The target is a DUF6265 domain-containing protein from Sphingomonadales, and the sequence here may be a single domain of it. Its binding site is a surface of strands and adjoining loops, where aromatic and aliphatic side chains lie among charged ones.

Target sequence: MTHPAPAQTVEGLGWLAGDWAELRGELLTEESWMPPRGGMLIGMNRAGTAERVAMFEFMRIAAGEGGRLALHVQPRGAPASAFPATAFTQNSITFENAAHDYPQRIRYWREGEVLMAEISLADGSKPFRWRFERKR

The starting design is a 64-residue minibinder: DEETIKKVKEAASELGVKNVTDLDFVNDGKAVIVKAENSAVVLQFDKNGDVELSPLRAAPSEEQ

The predicted pose of the binder on its target:
């Protein structure tokens, strides 16, 4: 009875799916995640002003060879960096990679209809957060 | 240094972040958290030393 029930699967991450945006003054950050399917969530992020895209990235969340979920990120399509999952609840997930200088930790969680995202050092210091609302 | 700070503040202003109150350099100096009274942004330096908006999940340090 010690099966991998504790191992998070992508099917438990449906709360992340959607089209999300944060407008902070003139800075618009948009993030979209497809619903989980086939063992993977696929997403993208675009940030900048109304007149200019300043940054974009592609992402996926999937289990690695050891069965542990990881967030893979590709800023401007660069080769992926991986952040293994280290904690989760029904509406939150934490990814960490100590080999990075910043960020070392990436968190997503829901606050009602809002999707929160945070980056920081591993101990939570130097945080930077986004407060995403659904675009529709 | 002073020239770097000016470049960071100028880039932040182009993204609508003005009246900067704090700069916190991270990622071995290749990224900076810019704070202002009513806004904030994370910027990074590209391989040419120019300042740009950081990815949400900041790339690892790149070799030159």
């Amino acid at each position: 009875m010690t099966h991998p029930a504790p191992a998070q699967t992508v099917e438990g991450l449906g709360w992340l799916a959607g089209d999300w945006a944060e407008l902070r003054g003139e800075l618009l950050t948009e993030e979209s995640w497809m619903p989980p399917r086939g063992g993977m969530l696929i997403g993208m992020n675009r940030a900048g002003t109304a007149e200019r895209v300043a940054m974009f990235e592609f992402m996926r969340i999937a289990a690695g060879e050891g069965g542990r979920l990881a967030l893979h990120v590709q800023p401007r399509g660069a080769p992926a960096s991986a952040f293994p999952a280290t904690a989760f609840t029904q509406n939150s997930i934490t990814f960490e990679n100590a080999a990075h200088d910043y960020p070392q930790r990436i968190r997503y969680w829901r606050e009602g209809e809002v999707l929160m995202a945070e980056i920081s050092l591993a101990d939570g210091s130097k945080p930077f957060r986004w407060r995403f609302e659904r675009k529709r | 240094d002073e020239e770097t700070i000016k470049k960071v503040k100028e880039a932040a202003s182009e993204l609508g972040v003005k009246n900067v109150t704090d700069l916190d350099f991270v990622n071995d100096g290749k990224a900076v958290i810019v704070k202002a009274e009513n806004s904030a942004v994370v910027l990074q330096f590209d391989k040419n030393g120019d300042v740009e908006l950081s990815p949400l999940r900041a790339a690892p340090s790149e070799e030159q």

All structures and binding outcomes described here come from computation, not measurement.

In the starting model, the binder's four strands meet the target, and a following loop adds P55, L56 and R57. Each mutant is built on the current lead, initially this design, and compared with it. Residues belong to the binder unless marked as the target's.

## Mutant 1

N27L/E52M/P55E/R57M ranks worse than the starting design. It removes the charges that pair E52 with target R76, and R57 with target E31 and E57. That loss may matter, but the mutant cannot be placed reliably, and the four effects cannot be separated here.

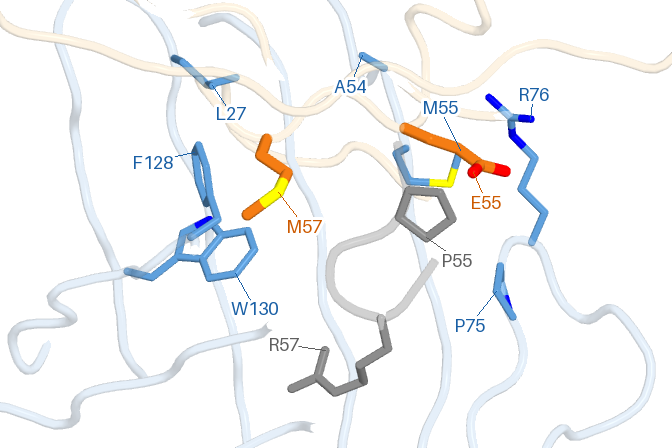
R57M and P55E are overlaid on the earlier pose near target M55, P75 and W130, with old side chains gray, new ones orange and target residues blue. The close-ups each come from a single predicted structure, whose polar contacts are dashed; a bond that most other predictions lack is treated as absent in the text.

## Mutant 2

With S54Y/P55A/L56E/R57I, predicted affinity falls. No dependable binding mode emerges. Plausibly, glutamate is ill suited to the place of L56 against target W130 and F132, while isoleucine cannot reproduce the salt bridges of R57.

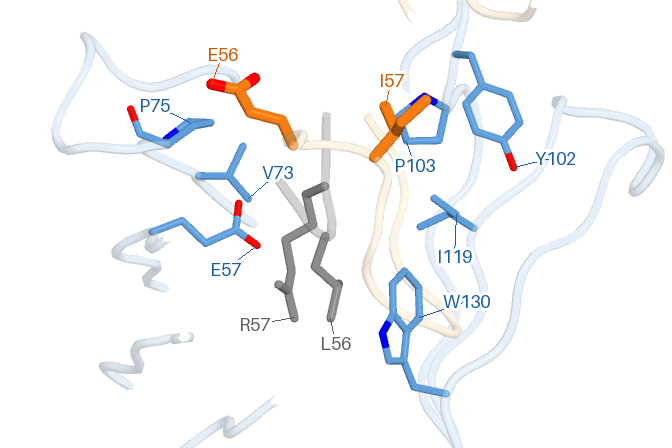
R57I and L56E are superimposed on the earlier pose beside target E57, V73 and W130.

## Mutant 3

V26I/L53V/P55F/L56F underperforms in silico. The original L53, P55 and L56 rest on a patch that includes target A47, M55 and W130, and the mutant's contacts are uncertain. All four replacements are hydrophobic, so shape may be the problem.

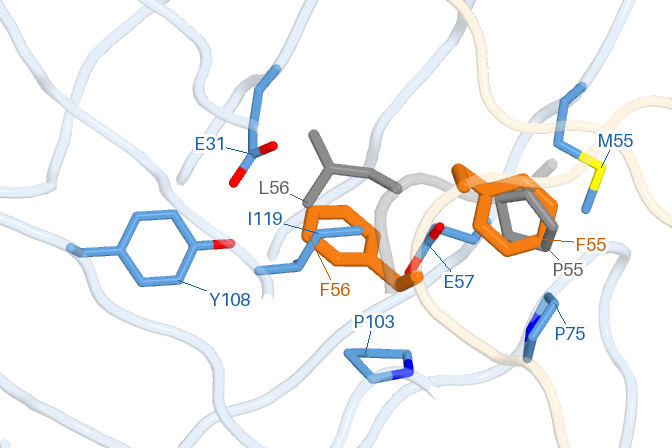
L56F and P55F appear with target M55, E57 and P75.

## Mutant 4

N27L alone is computed to be unfavorable. In the lead, this loop asparagine lies against target D101. Leucine may be a poor neighbor for a carboxylate, although the modelled complex is too uncertain to confirm it.

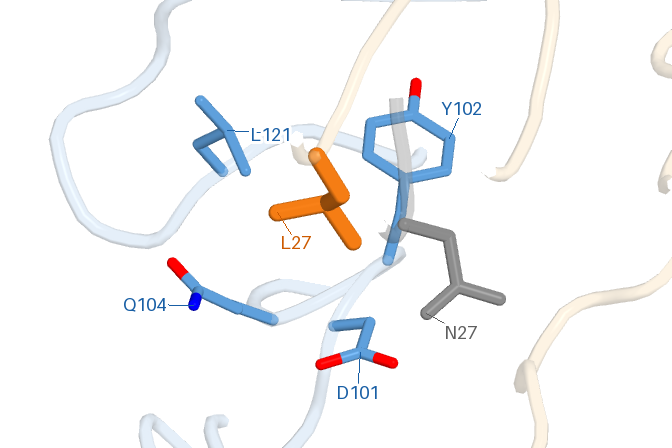
N27L is shown near target D101 and Y102.

## Mutant 5

Predicted affinity rises with L15F, which becomes the current lead. Leucine in the first helix only grazes the target, whereas phenylalanine settles against target L27, G48, T49 and A54. The larger ring probably covers surface that leucine cannot reach. Elsewhere, E14 gains a salt bridge to target R52, while R57 loses its bridge to target E57 and A40 its backbone hydrogen bond to target R24.

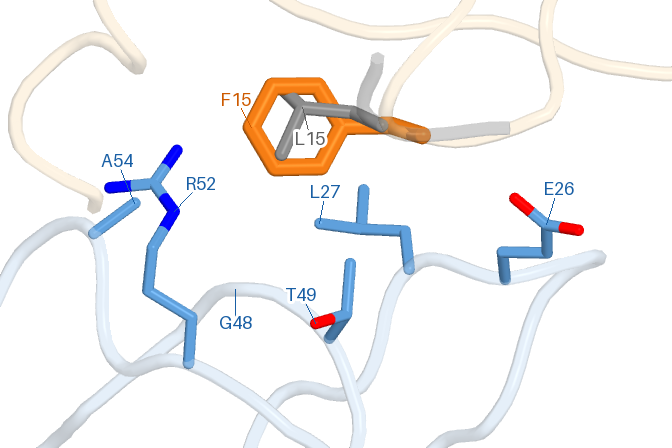
L15F is shown among target L27, G48, T49 and A54.

## Mutant 6

D24Y ranks worse than the current lead. Aspartate in the first strand forms a salt bridge with target K126, and the tyrosine mutant has no trustworthy placement. Either lost charge or added bulk could be responsible.

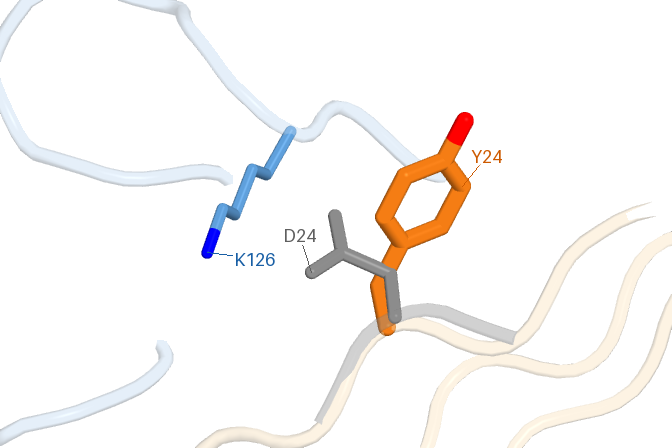
D24Y appears beside target K126.

## Mutant 7

D24Q leaves predicted affinity about the same, and the lead keeps D24. Glutamine gives up the salt bridge and merely brushes target K126. The bridge therefore seems dispensable, which suggests that tyrosine's penalty comes from its bulky ring.

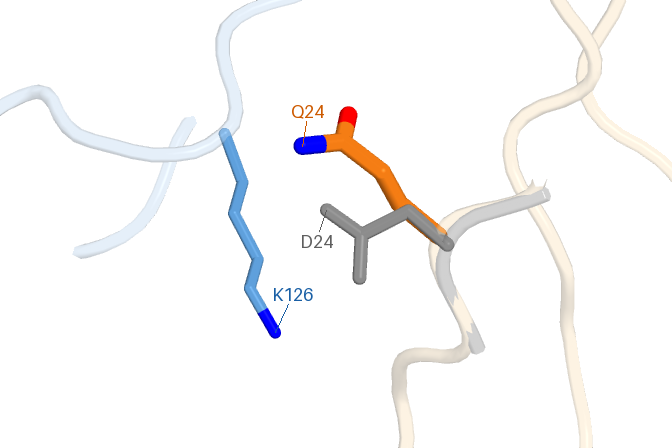
D24Q appears beside target K126.

## Mutant 8

Predicted affinity falls sharply with S54D. The loop serine makes only slight contact with target M55, and the mutant's binding mode is unresolved, so the contacts do not explain the drop.

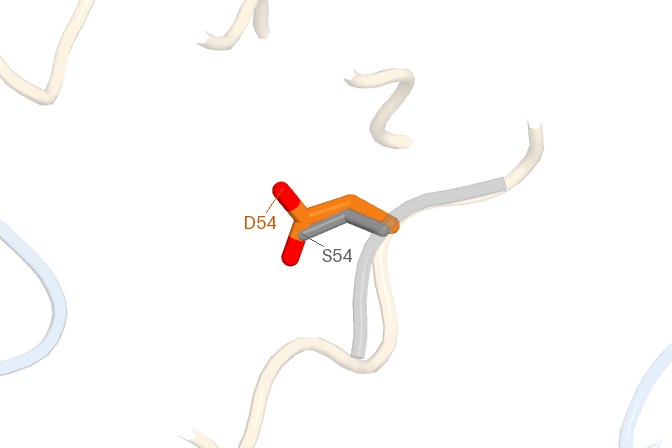
S54D is shown with no target residue close enough to draw.

## Mutant 9

V42L outperforms the current lead in silico and is carried forward. Both side chains sit against target F128 from the third strand, and N27 loses contact with target D101. The longer leucine may fit the aromatic surface more snugly, though it gains no new partner.

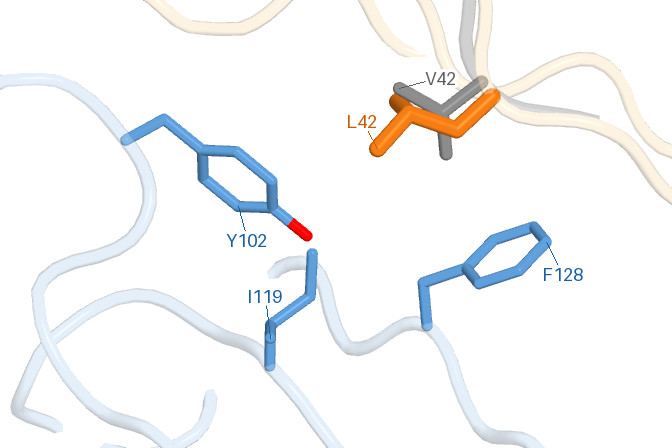
V42L is shown with target Y102, I119 and F128.

## Mutant 10

For N27R, predicted affinity is lower. Asparagine now leans on target Y102, and arginine keeps that contact, reaches target D101 and hydrogen-bonds to the backbone of target Y102. However, L56 loses contact with target A47 and M55, and R57 with target W130. Losses elsewhere may thus outweigh a local gain.

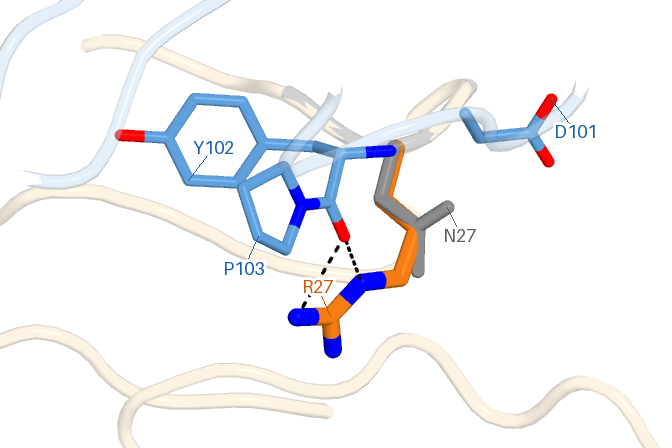
N27R is drawn next to target D101, Y102 and P103.

## Mutant 11

A40F ranks far worse. In the third strand, alanine and phenylalanine both touch target F128. Meanwhile, P55 gains contact with target E57, and L56 parts from target M55. These small changes do not account for so large a penalty, though the ring may be hard to accommodate.

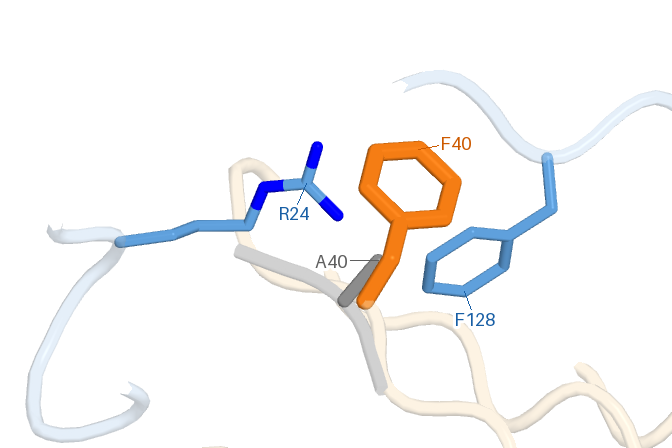
A40F appears with target R24 and F128.

## Mutant 12

N27S/A40E/S54A/P60A is computed to be favorable, and all four mutations enter the lead. E40 keeps the contact with target F128 and adds a salt bridge to target R24. K30 also pairs with target D101, and L42 reaches target Y102. By contrast, S27 loosens the contact with target Y102, A60 gives up target P75, and position 54 stays marginal. The new charge pairs are a plausible explanation, but no single mutation can be credited.

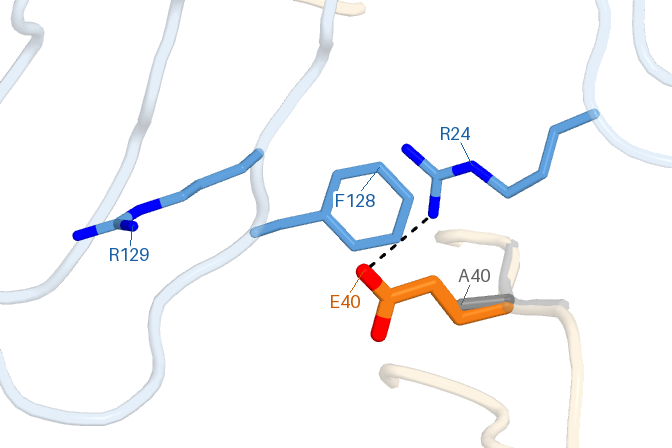
A40E is shown near target R24, F128 and R129.

## Mutant 13

With E40K/L53R/R57E/A58Q, predicted affinity is far lower. The mutant has no reliable placement, but the lead's contacts suggest a reason. K40 would face target R24 and E57 would face target E31, turning two attractions into repulsions. R53 would also bring charge to the hydrophobic patch of target L27, A47, A54 and M55.

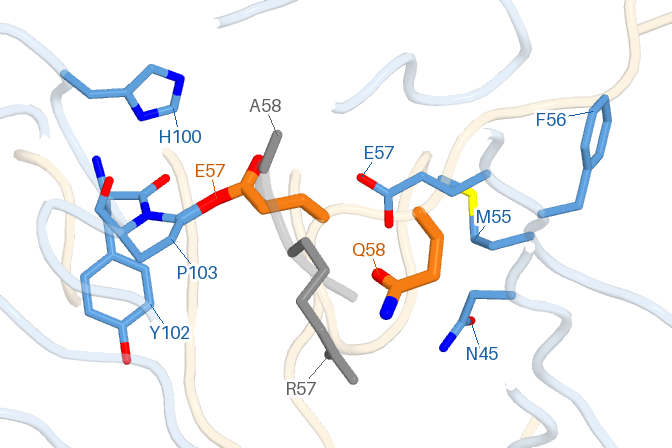
R57E and A58Q are drawn with target M55, E57 and Y102.

## Mutant 14

V26I/A31I/L56A/E62A ranks better and becomes the current lead. In the second strand, I31 reaches target Y102, where alanine had no steady contact. I26 retains target Y102 and K126, and position 62 stays off the interface. A56 sheds several of leucine's contacts, yet still touches target W130 and keeps its backbone hydrogen bond to target E57. The bridge from K30 to target D101 disappears. Fuller packing around target Y102 may offset these losses, although the mutations are not tested separately.

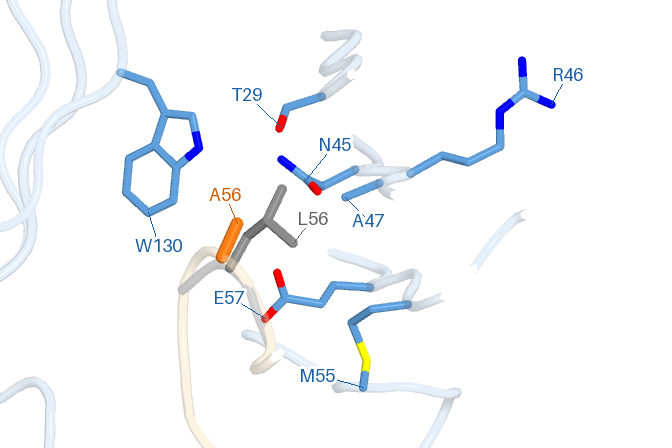
L56A is shown among target N45, M55, E57 and W130.

## Mutant 15

A11K/E40G/P55S/A59S underperforms by a wide margin in silico. G40 loses the links to target R24 and F128, and S55 only skims the target where proline rested on target M55, E57 and P75. Positions 11 and 59 make little or no contact either way. The whole binder shifts, moving F15 from target L27 to target Y102. Glycine and serine allow more backbone freedom than the residues they replace, which may contribute.

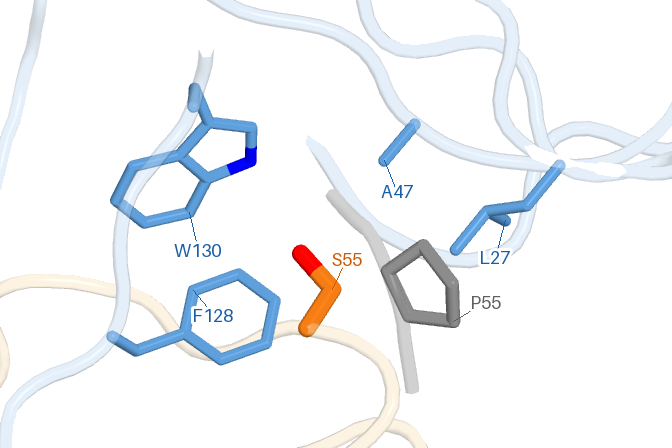
P55S appears near target L27, A47, F128 and W130, with the old binder overlaid on the new pose.

## Mutant 16

F15Q is computed to be strongly unfavorable. In the lead, F15 lies against target L27, G48, T49 and A54 and shares a backbone hydrogen bond with target E26. Glutamine makes only glancing contact there, and farther away A58 loses its backbone hydrogen bond to target E57. Together with L15F, this suggests that the patch prefers a large aromatic side chain.

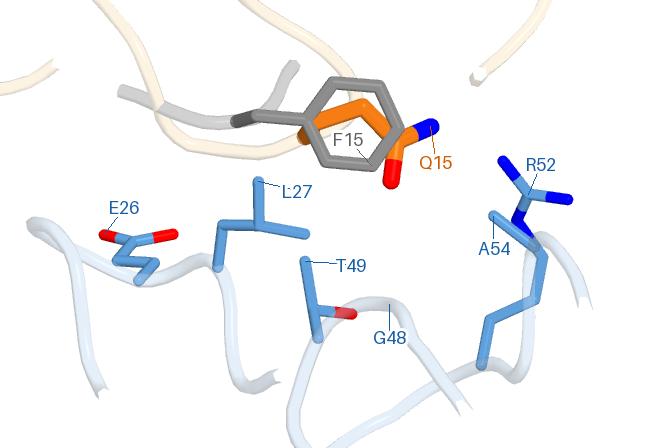
F15Q is drawn with target E26, L27, G48, T49 and A54.

## Mutant 17

S13H ranks about level with the current lead and is not kept. The helix serine scarcely meets target E26, and histidine makes no lasting contact, consistent with a peripheral position.

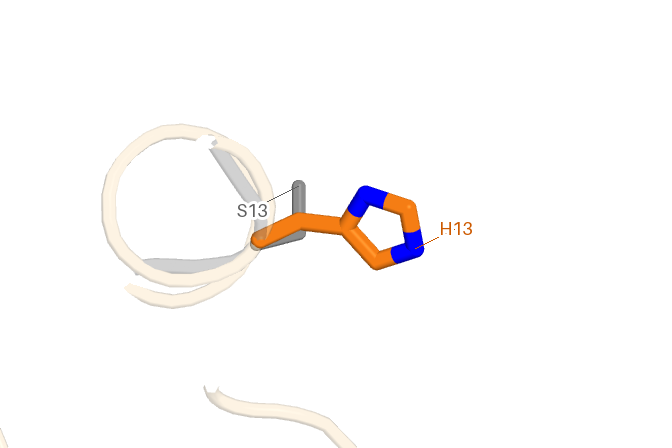
S13H is shown with no target residue near enough to draw.

## What the target wants

The best design is mutant 14, which ranks far better than the start and has a confidently predicted interface. It carries L15F/V26I/N27S/A31I/A40E/V42L/S54A/L56A/P60A/E62A.

Final sequence: DEETIKKVKEAASEFGVKNVTDLDFISDGKIVIVKAENSEVLLQFDKNGDVELAPARAAASAEQ

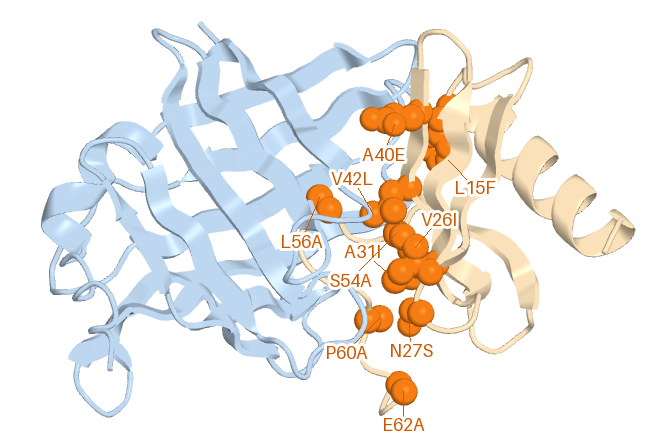
The final complex shows the target in pale blue and the binder in pale orange, with side chains that differ from the start as orange spheres.

The predictions favor an aromatic ring at position 15, against target L27, G48, T49 and A54, and leucine at 42, against target Y102 and F128. Both are supported by single mutations. Isoleucines at 26, 31 and 33 extend the hydrophobic cover over those two target aromatics.

The favored designs also keep L53 and P55 on target M55, along with R57, which pairs with target E31 and hydrogen-bonds to target Y108. The backbone of positions 56 to 58 hydrogen-bonds to target E57, and alanine can serve at 56. Glutamates at 14, 40 and 52 complement target R52, R24 and R76, respectively. These preferences are less certain, because they rest on modelled contacts and combined mutations. The bridge from D24 to target K126 appears optional.

The predictions argue against glutamine at 15, aromatic bulk at 24 or 40, leucine or arginine at 27, and aspartate at 54. They also disfavor combinations that reverse the charges at 40 and 57 or replace P55.